How does an antibody grip a surface that mixes charged side chains with greasy ones? Charges need partners to repay the loss of water, while nonpolar groups need a close fit. Our site on the nucleoside triphosphatase YtkD from Peribacillus deserti presents both kinds, spread over helices, strands and loops.

The target sequence: MIIYKKHLYKGQGIQMEQFIDKNGCIVSFSENNQEFLARSGHVLVICIYEGKWVLTQHKIRGWEFPGGKVEEQESVRDAAEREVYEETGGVSGTLFYLGSYHVDCGGSSFYKSVFFTVLKSLETRGNYYETDGPLLVARLPENLTGDDRFSFIMKDRVIPVCMRLIDQRGLCK

The starting antibody Fv: VH: QVQLVQSGAEVKKPGSSVKVSCKASGYTLTSNNTNWVRQAPGQGLEWMGEISARIDRAYYNEKFKAKATITADKSTSTAYMELSSLRSEDTAVYYCARLGEDFNNGFDYWGQGTTVTVSS VL: DIQMTQSPSSLSASVGDRVTITCRASQDISSYLNWYQQKPGKAPKLLIYYASSLQSGVPSRFSGSGSGTDFTFTISSLQPEDIATYFCQQVFSDDPTFGGGTKVEIK

Every structure and outcome here is computed by modelling and scoring the interface, and none is measured. Binder residues are marked heavy or light and numbered sequentially along each chain; all other residues are the target's. Each variant makes one replacement in the running best, initially the starting design.

Problem: What does light Y32T do in CDR-L1?

Solution: It ranks far worse. Light Tyr32 packs against the target's Phe96, whereas with threonine the complex cannot be modelled reliably. A short side chain probably cannot replace that meeting of rings.

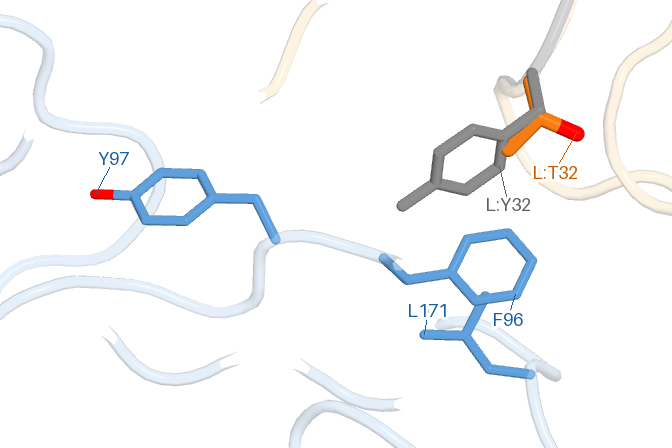
Light Y32T near Phe96, Tyr97 and Leu171, with the old side chain gray, the new one orange and target residues blue. Dashes in these pictures mark polar contacts in a single prediction; the discussion ignores those that don't recur across predictions.

Problem: How does light F92W fare in CDR-L3?

Solution: The calculation strongly disfavors it. Light Phe92 rests against Phe96 and Leu171, and its backbone hydrogen-bonds to Thr94. Tryptophan yields no trustworthy arrangement, perhaps because its double ring is too broad.

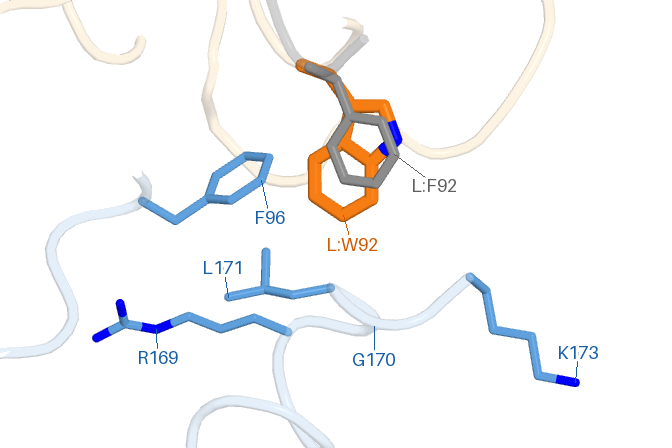
Light F92W with Phe96, Arg169, Gly170, Leu171 and Lys173.

Problem: What about light Y32I?

Solution: It is far inferior by the score. Isoleucine is greasier than threonine, yet the model again cannot place the antibody with confidence. Both are branched and shorter than tyrosine, suggesting that contact with Phe96 needs a ring's reach or flat face.

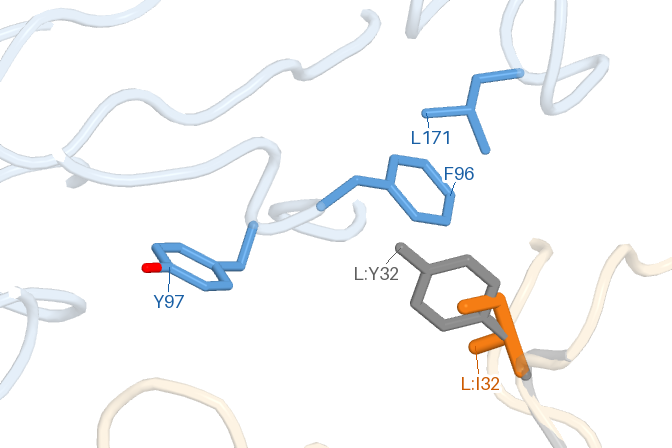
Light Y32I beside Phe96, Tyr97 and Leu171.

Problem: What follows from heavy R54N in CDR-H2?

Solution: This variant ranks better and becomes the running best. Heavy Arg54 lies against Glu74, Asp78 and Arg82, forming a salt bridge with Glu74 but bringing its positive charge close to Arg82. Asparagine instead hydrogen-bonds to Glu81 and the backbone of Asp78. Those bonds and the relief of repulsion plausibly outweigh the lost bridge.

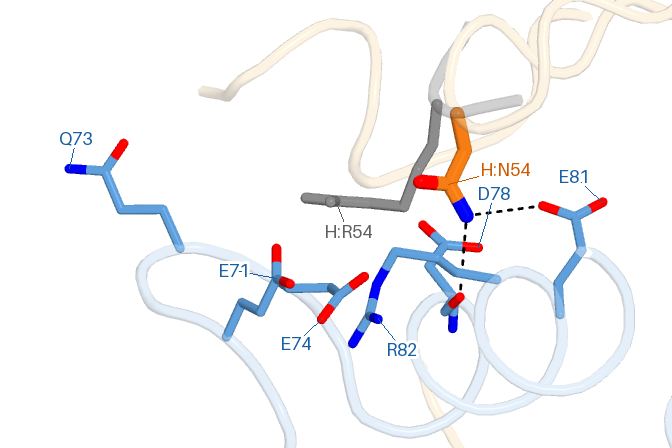
Heavy R54N among Glu71, Gln73, Glu74, Asp78, Glu81 and Arg82.

Problem: How does heavy R57L compare, further along CDR-H2?

Solution: It ranks about level, so the running best stands. Heavy Arg57 hydrogen-bonds to Tyr85 and forms a salt bridge with Glu123; leucine packs against Tyr85 and Val91. Nearby, heavy Asn54 switches from Glu81 to Glu74, and heavy Glu50 nears the like charge of Glu81. The gains and losses may cancel.

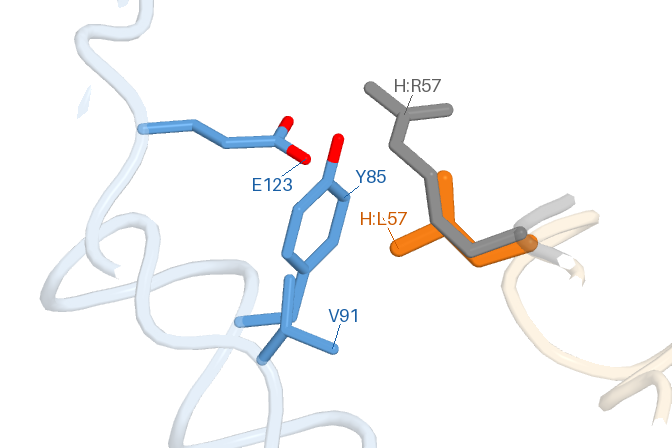
Heavy R57L with Tyr85, Val91 and Glu123.

Problem: What happens with heavy L99F in CDR-H3?

Solution: It is heavily disfavored by the calculation. Leucine and phenylalanine both lie against Arg77, and heavy Asn54 loses its bond to Glu81. That hardly explains so large a drop, though the rigid ring may fit poorly.

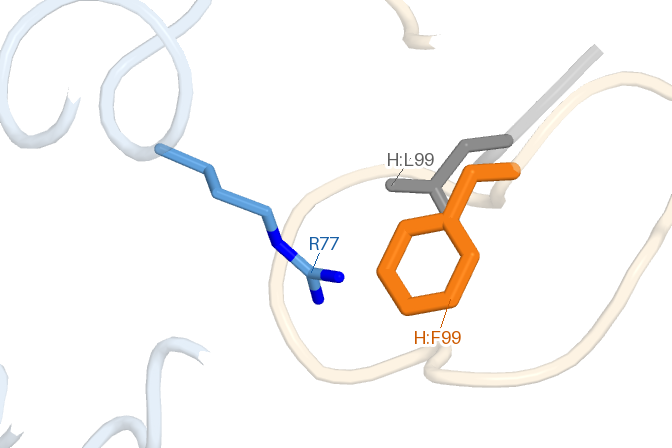
Heavy L99F next to Arg77.

Problem: Where does light D94T, in CDR-L3, rank?

Solution: It ranks worse. Light Asp94 touches Gly93 and Lys120 and hydrogen-bonds to both the side chain and backbone of the target's Thr94. Threonine keeps only the Lys120 contact, and heavy Gly100 and heavy Asp102 lose backbone bonds to Arg77. A new salt bridge from light Asp28 to Lys173 does not rescue the variant. The carboxylate, accepting two hydrogen bonds, seems to anchor this loop.

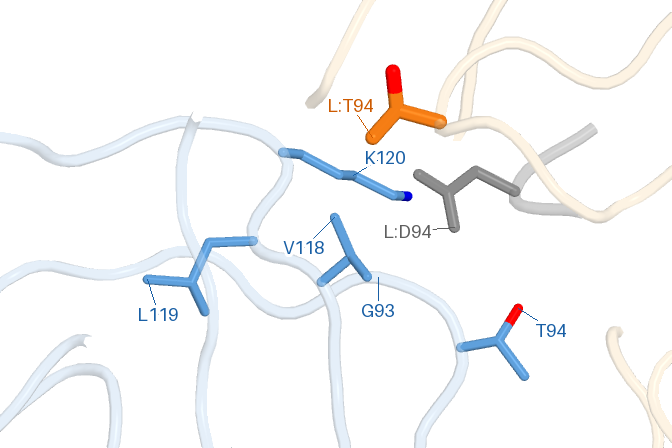
Light D94T near the target's Gly93, Thr94, Val118, Leu119 and Lys120.

Problem: What is the effect of heavy I55L in CDR-H2?

Solution: By the score, it is much inferior. Heavy Ile55 packs against Glu81 and Tyr85, while leucine trades Tyr85 for Arg82. The salt bridge from heavy Glu50 to Lys120 goes, as do hydrogen bonds from heavy Ser52 to Glu81 and heavy Asn54 to the Asp78 backbone. The two side chains are isomers, so the position of the branch probably governs how the loop sits.

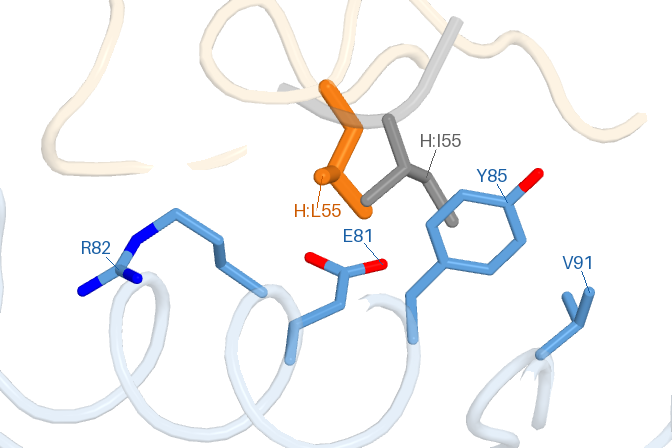
Heavy I55L with Glu81, Arg82, Tyr85 and Val91.

Problem: How does light F92Y fare?

Solution: The calculation has no clear preference, and phenylalanine stays. In the running best, that ring contacts Phe96, Leu171 and Lys173. Tyrosine keeps Leu171 and adds packing and a hydrogen bond to the backbone of Gly170. Given the tryptophan result, a single ring appears to suit this space.

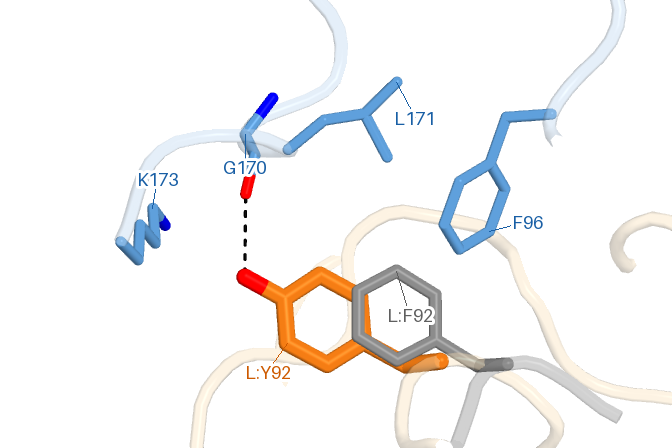
Light F92Y with Phe96, Gly170, Leu171 and Lys173.

Problem: What does light V91S do in CDR-L3?

Solution: The calculation favors it, and it joins the running best. Valine and serine both only graze Thr94, so the contacts leave the gain unexplained. A smaller, polar residue might help the loop settle.

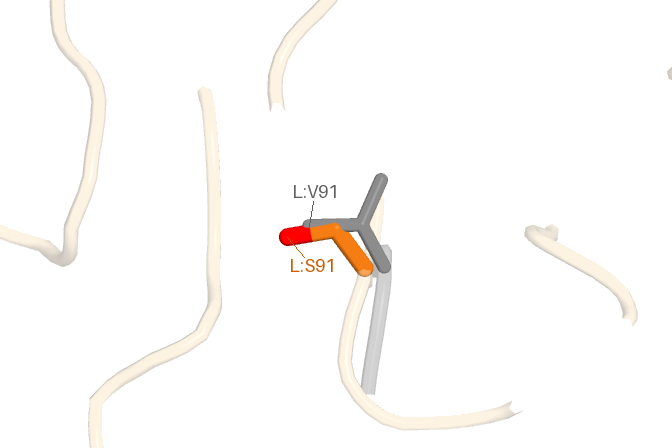
Light V91S, with no target residue near enough to be drawn.

Problem: What comes of heavy L29R in CDR-H1?

Solution: It is far superior by the score and is carried forward. Leucine has no consistent target contact, and arginine only brushes Glu74 and Ser75. Elsewhere, heavy Ser31 exchanges a bond to Ser75 for one to Asp78, and light Tyr32 gains one to Arg169. Bonds from heavy Asn54 to the Asp78 backbone and from the light Phe92 backbone to Thr94 disappear. Attraction to the acidic patch and a shifted pose may both contribute.

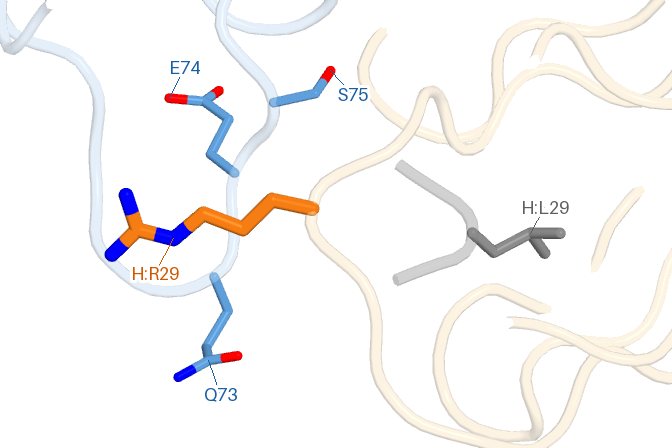
Heavy L29R near Gln73, Glu74 and Ser75, with the old binder overlaid on the new pose.

Problem: And heavy T30H, next door?

Solution: The ranking hardly moves, so threonine stays. Either side chain just skims Ser75 and Asp78, probably too lightly for its identity to matter.

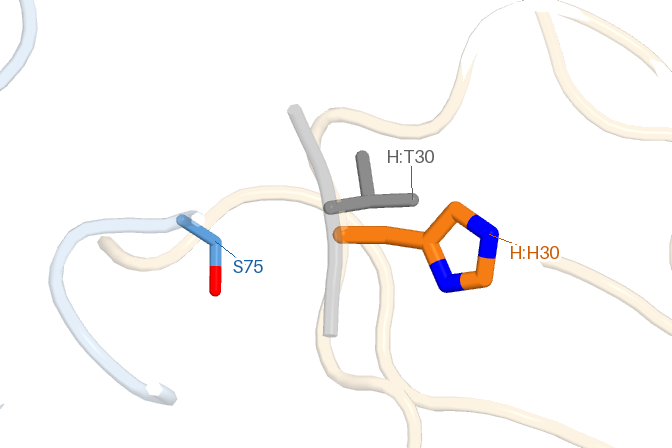
Heavy T30H beside Ser75.

Problem: How does heavy R29Y compare?

Solution: It ranks far worse. Tyrosine gives up arginine's faint contact with Glu74 and Ser75, and hydrogen bonds vanish from heavy Ser31 to Asp78, heavy Asn33 to Glu81 and heavy Asn105 to the Leu95 backbone. The two bonds lost from heavy Asn54 and light Phe92 return. Leucine and tyrosine both trail arginine, which points to charge or flexible reach over bulk.

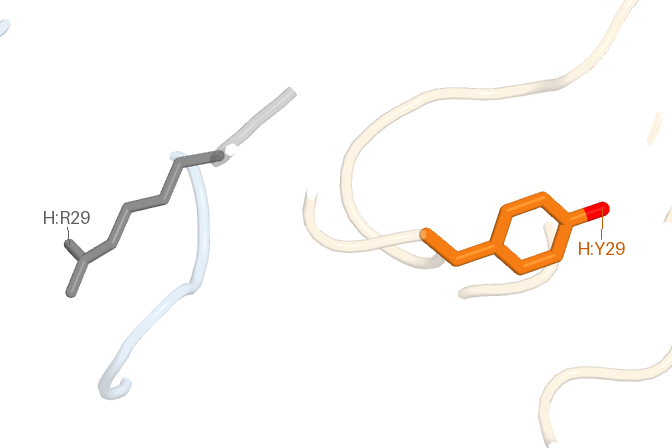
Heavy R29Y, with the old binder overlaid on the new pose and no target residue near enough to be drawn.

Problem: What does heavy R57Q change?

Solution: It is neither superior nor inferior by the score, and is not kept. Glutamine leaves Tyr85 and Glu123 to rest against Val91. For a second time, losing the salt bridge carries no evident net cost.

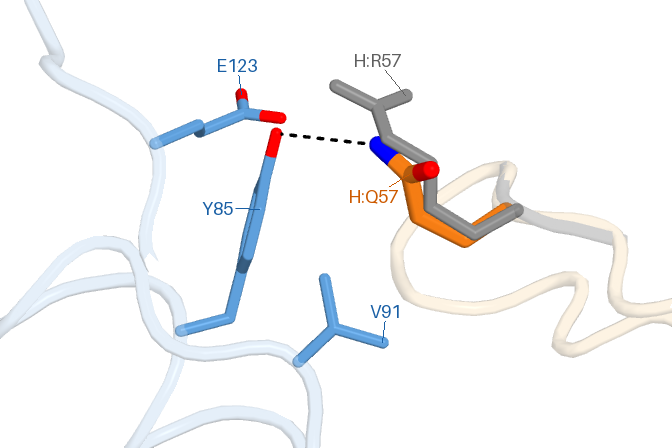
Heavy R57Q with Tyr85, Val91 and Glu123.

Problem: What about heavy R57A?

Solution: It ranks about the same, and arginine remains. Alanine loses both polar contacts and scarcely reaches Val91. Since three different replacements all tie, arginine's bonds may do little more than repay the cost of shedding water.

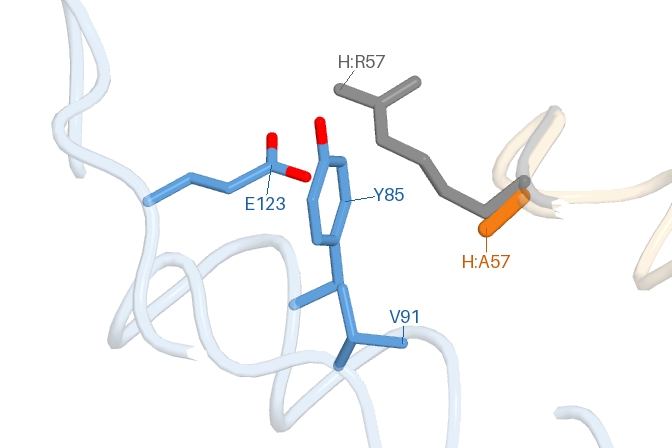
Heavy R57A with Tyr85, Val91 and Glu123.

Problem: What follows from light Y49W in the framework?

Solution: The calculation is essentially indifferent, and tyrosine stays. Tyrosine makes no lasting target contact, whereas the larger tryptophan reaches Gln34. CDR-H1 gains contacts with Gln73 and Ser75 but loses hydrogen bonds to Asp78 and Glu81, apparently an even exchange.

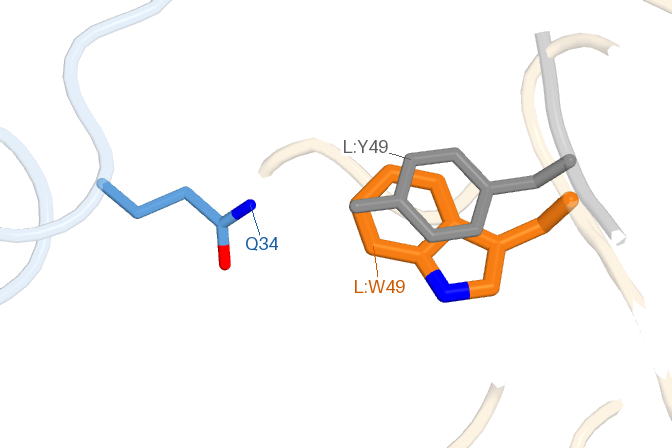
Light Y49W near Gln34.

Problem: How does heavy D102L fare in CDR-H3?

Solution: It is roughly equal by the score and is not adopted. Leucine keeps the backbone hydrogen bond to Arg77, which needs no particular side chain, and adds packing against Gln34, Leu37 and Tyr97. Heavy Gly100 gains a backbone bond to Arg77, while light Tyr32 loses its bond to Arg169. More contact does not guarantee stronger predicted binding.

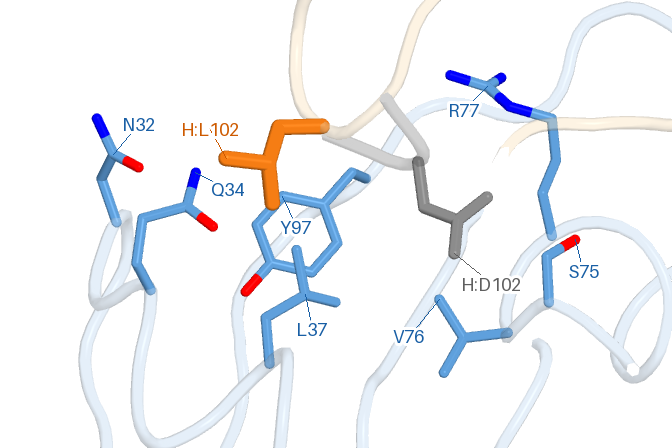
Heavy D102L among the target's Asn32, Gln34, Leu37, Ser75, Val76, Arg77 and Tyr97.

The overall best carries heavy L29R, heavy R54N and light V91S. It ranks far better than the start, and its interface is predicted with confidence.

Its sequence: VH: QVQLVQSGAEVKKPGSSVKVSCKASGYTRTSNNTNWVRQAPGQGLEWMGEISANIDRAYYNEKFKAKATITADKSTSTAYMELSSLRSEDTAVYYCARLGEDFNNGFDYWGQGTTVTVSS VL: DIQMTQSPSSLSASVGDRVTITCRASQDISSYLNWYQQKPGKAPKLLIYYASSLQSGVPSRFSGSGSGTDFTFTISSLQPEDIATYFCQQSFSDDPTFGGGTKVEIK

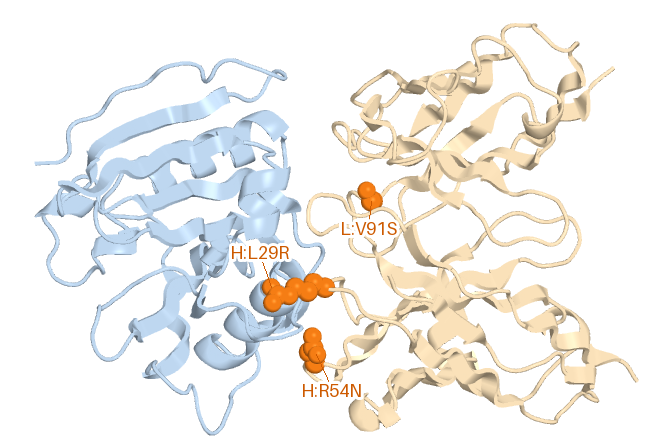
The final complex, with the target pale blue, the binder pale orange and side chains that differ from the start as orange spheres.

What, then, does this target want? Along the helix bearing Asp78 and Glu81, the predictions favor small, neutral hydrogen-bonding groups, with heavy Asn54 joining heavy Ser31, Asn33 and Ser52. They favor positive charge at heavy 29, near Glu74, but not at heavy 54, beside Arg82. Shape appears to matter at heavy Ile55, against Tyr85, and at heavy Leu99, against an Arg77 that CDR-H3 also holds with hydrogen bonds.

On the light chain, the predictions favor single aromatic rings at 32 and 92 for the Phe96 and Leu171 patch, aspartate at 94 for the target's Thr94, and serine over valine at 91. Heavy 57 tolerates varied chemistry, and heavy 30, heavy 102 and light 49 each accept the one alternative tried. The calculation argues against short branched residues at light 32, threonine at light 94, leucine at heavy 55, and bulkier aromatics at light 92 or heavy 99.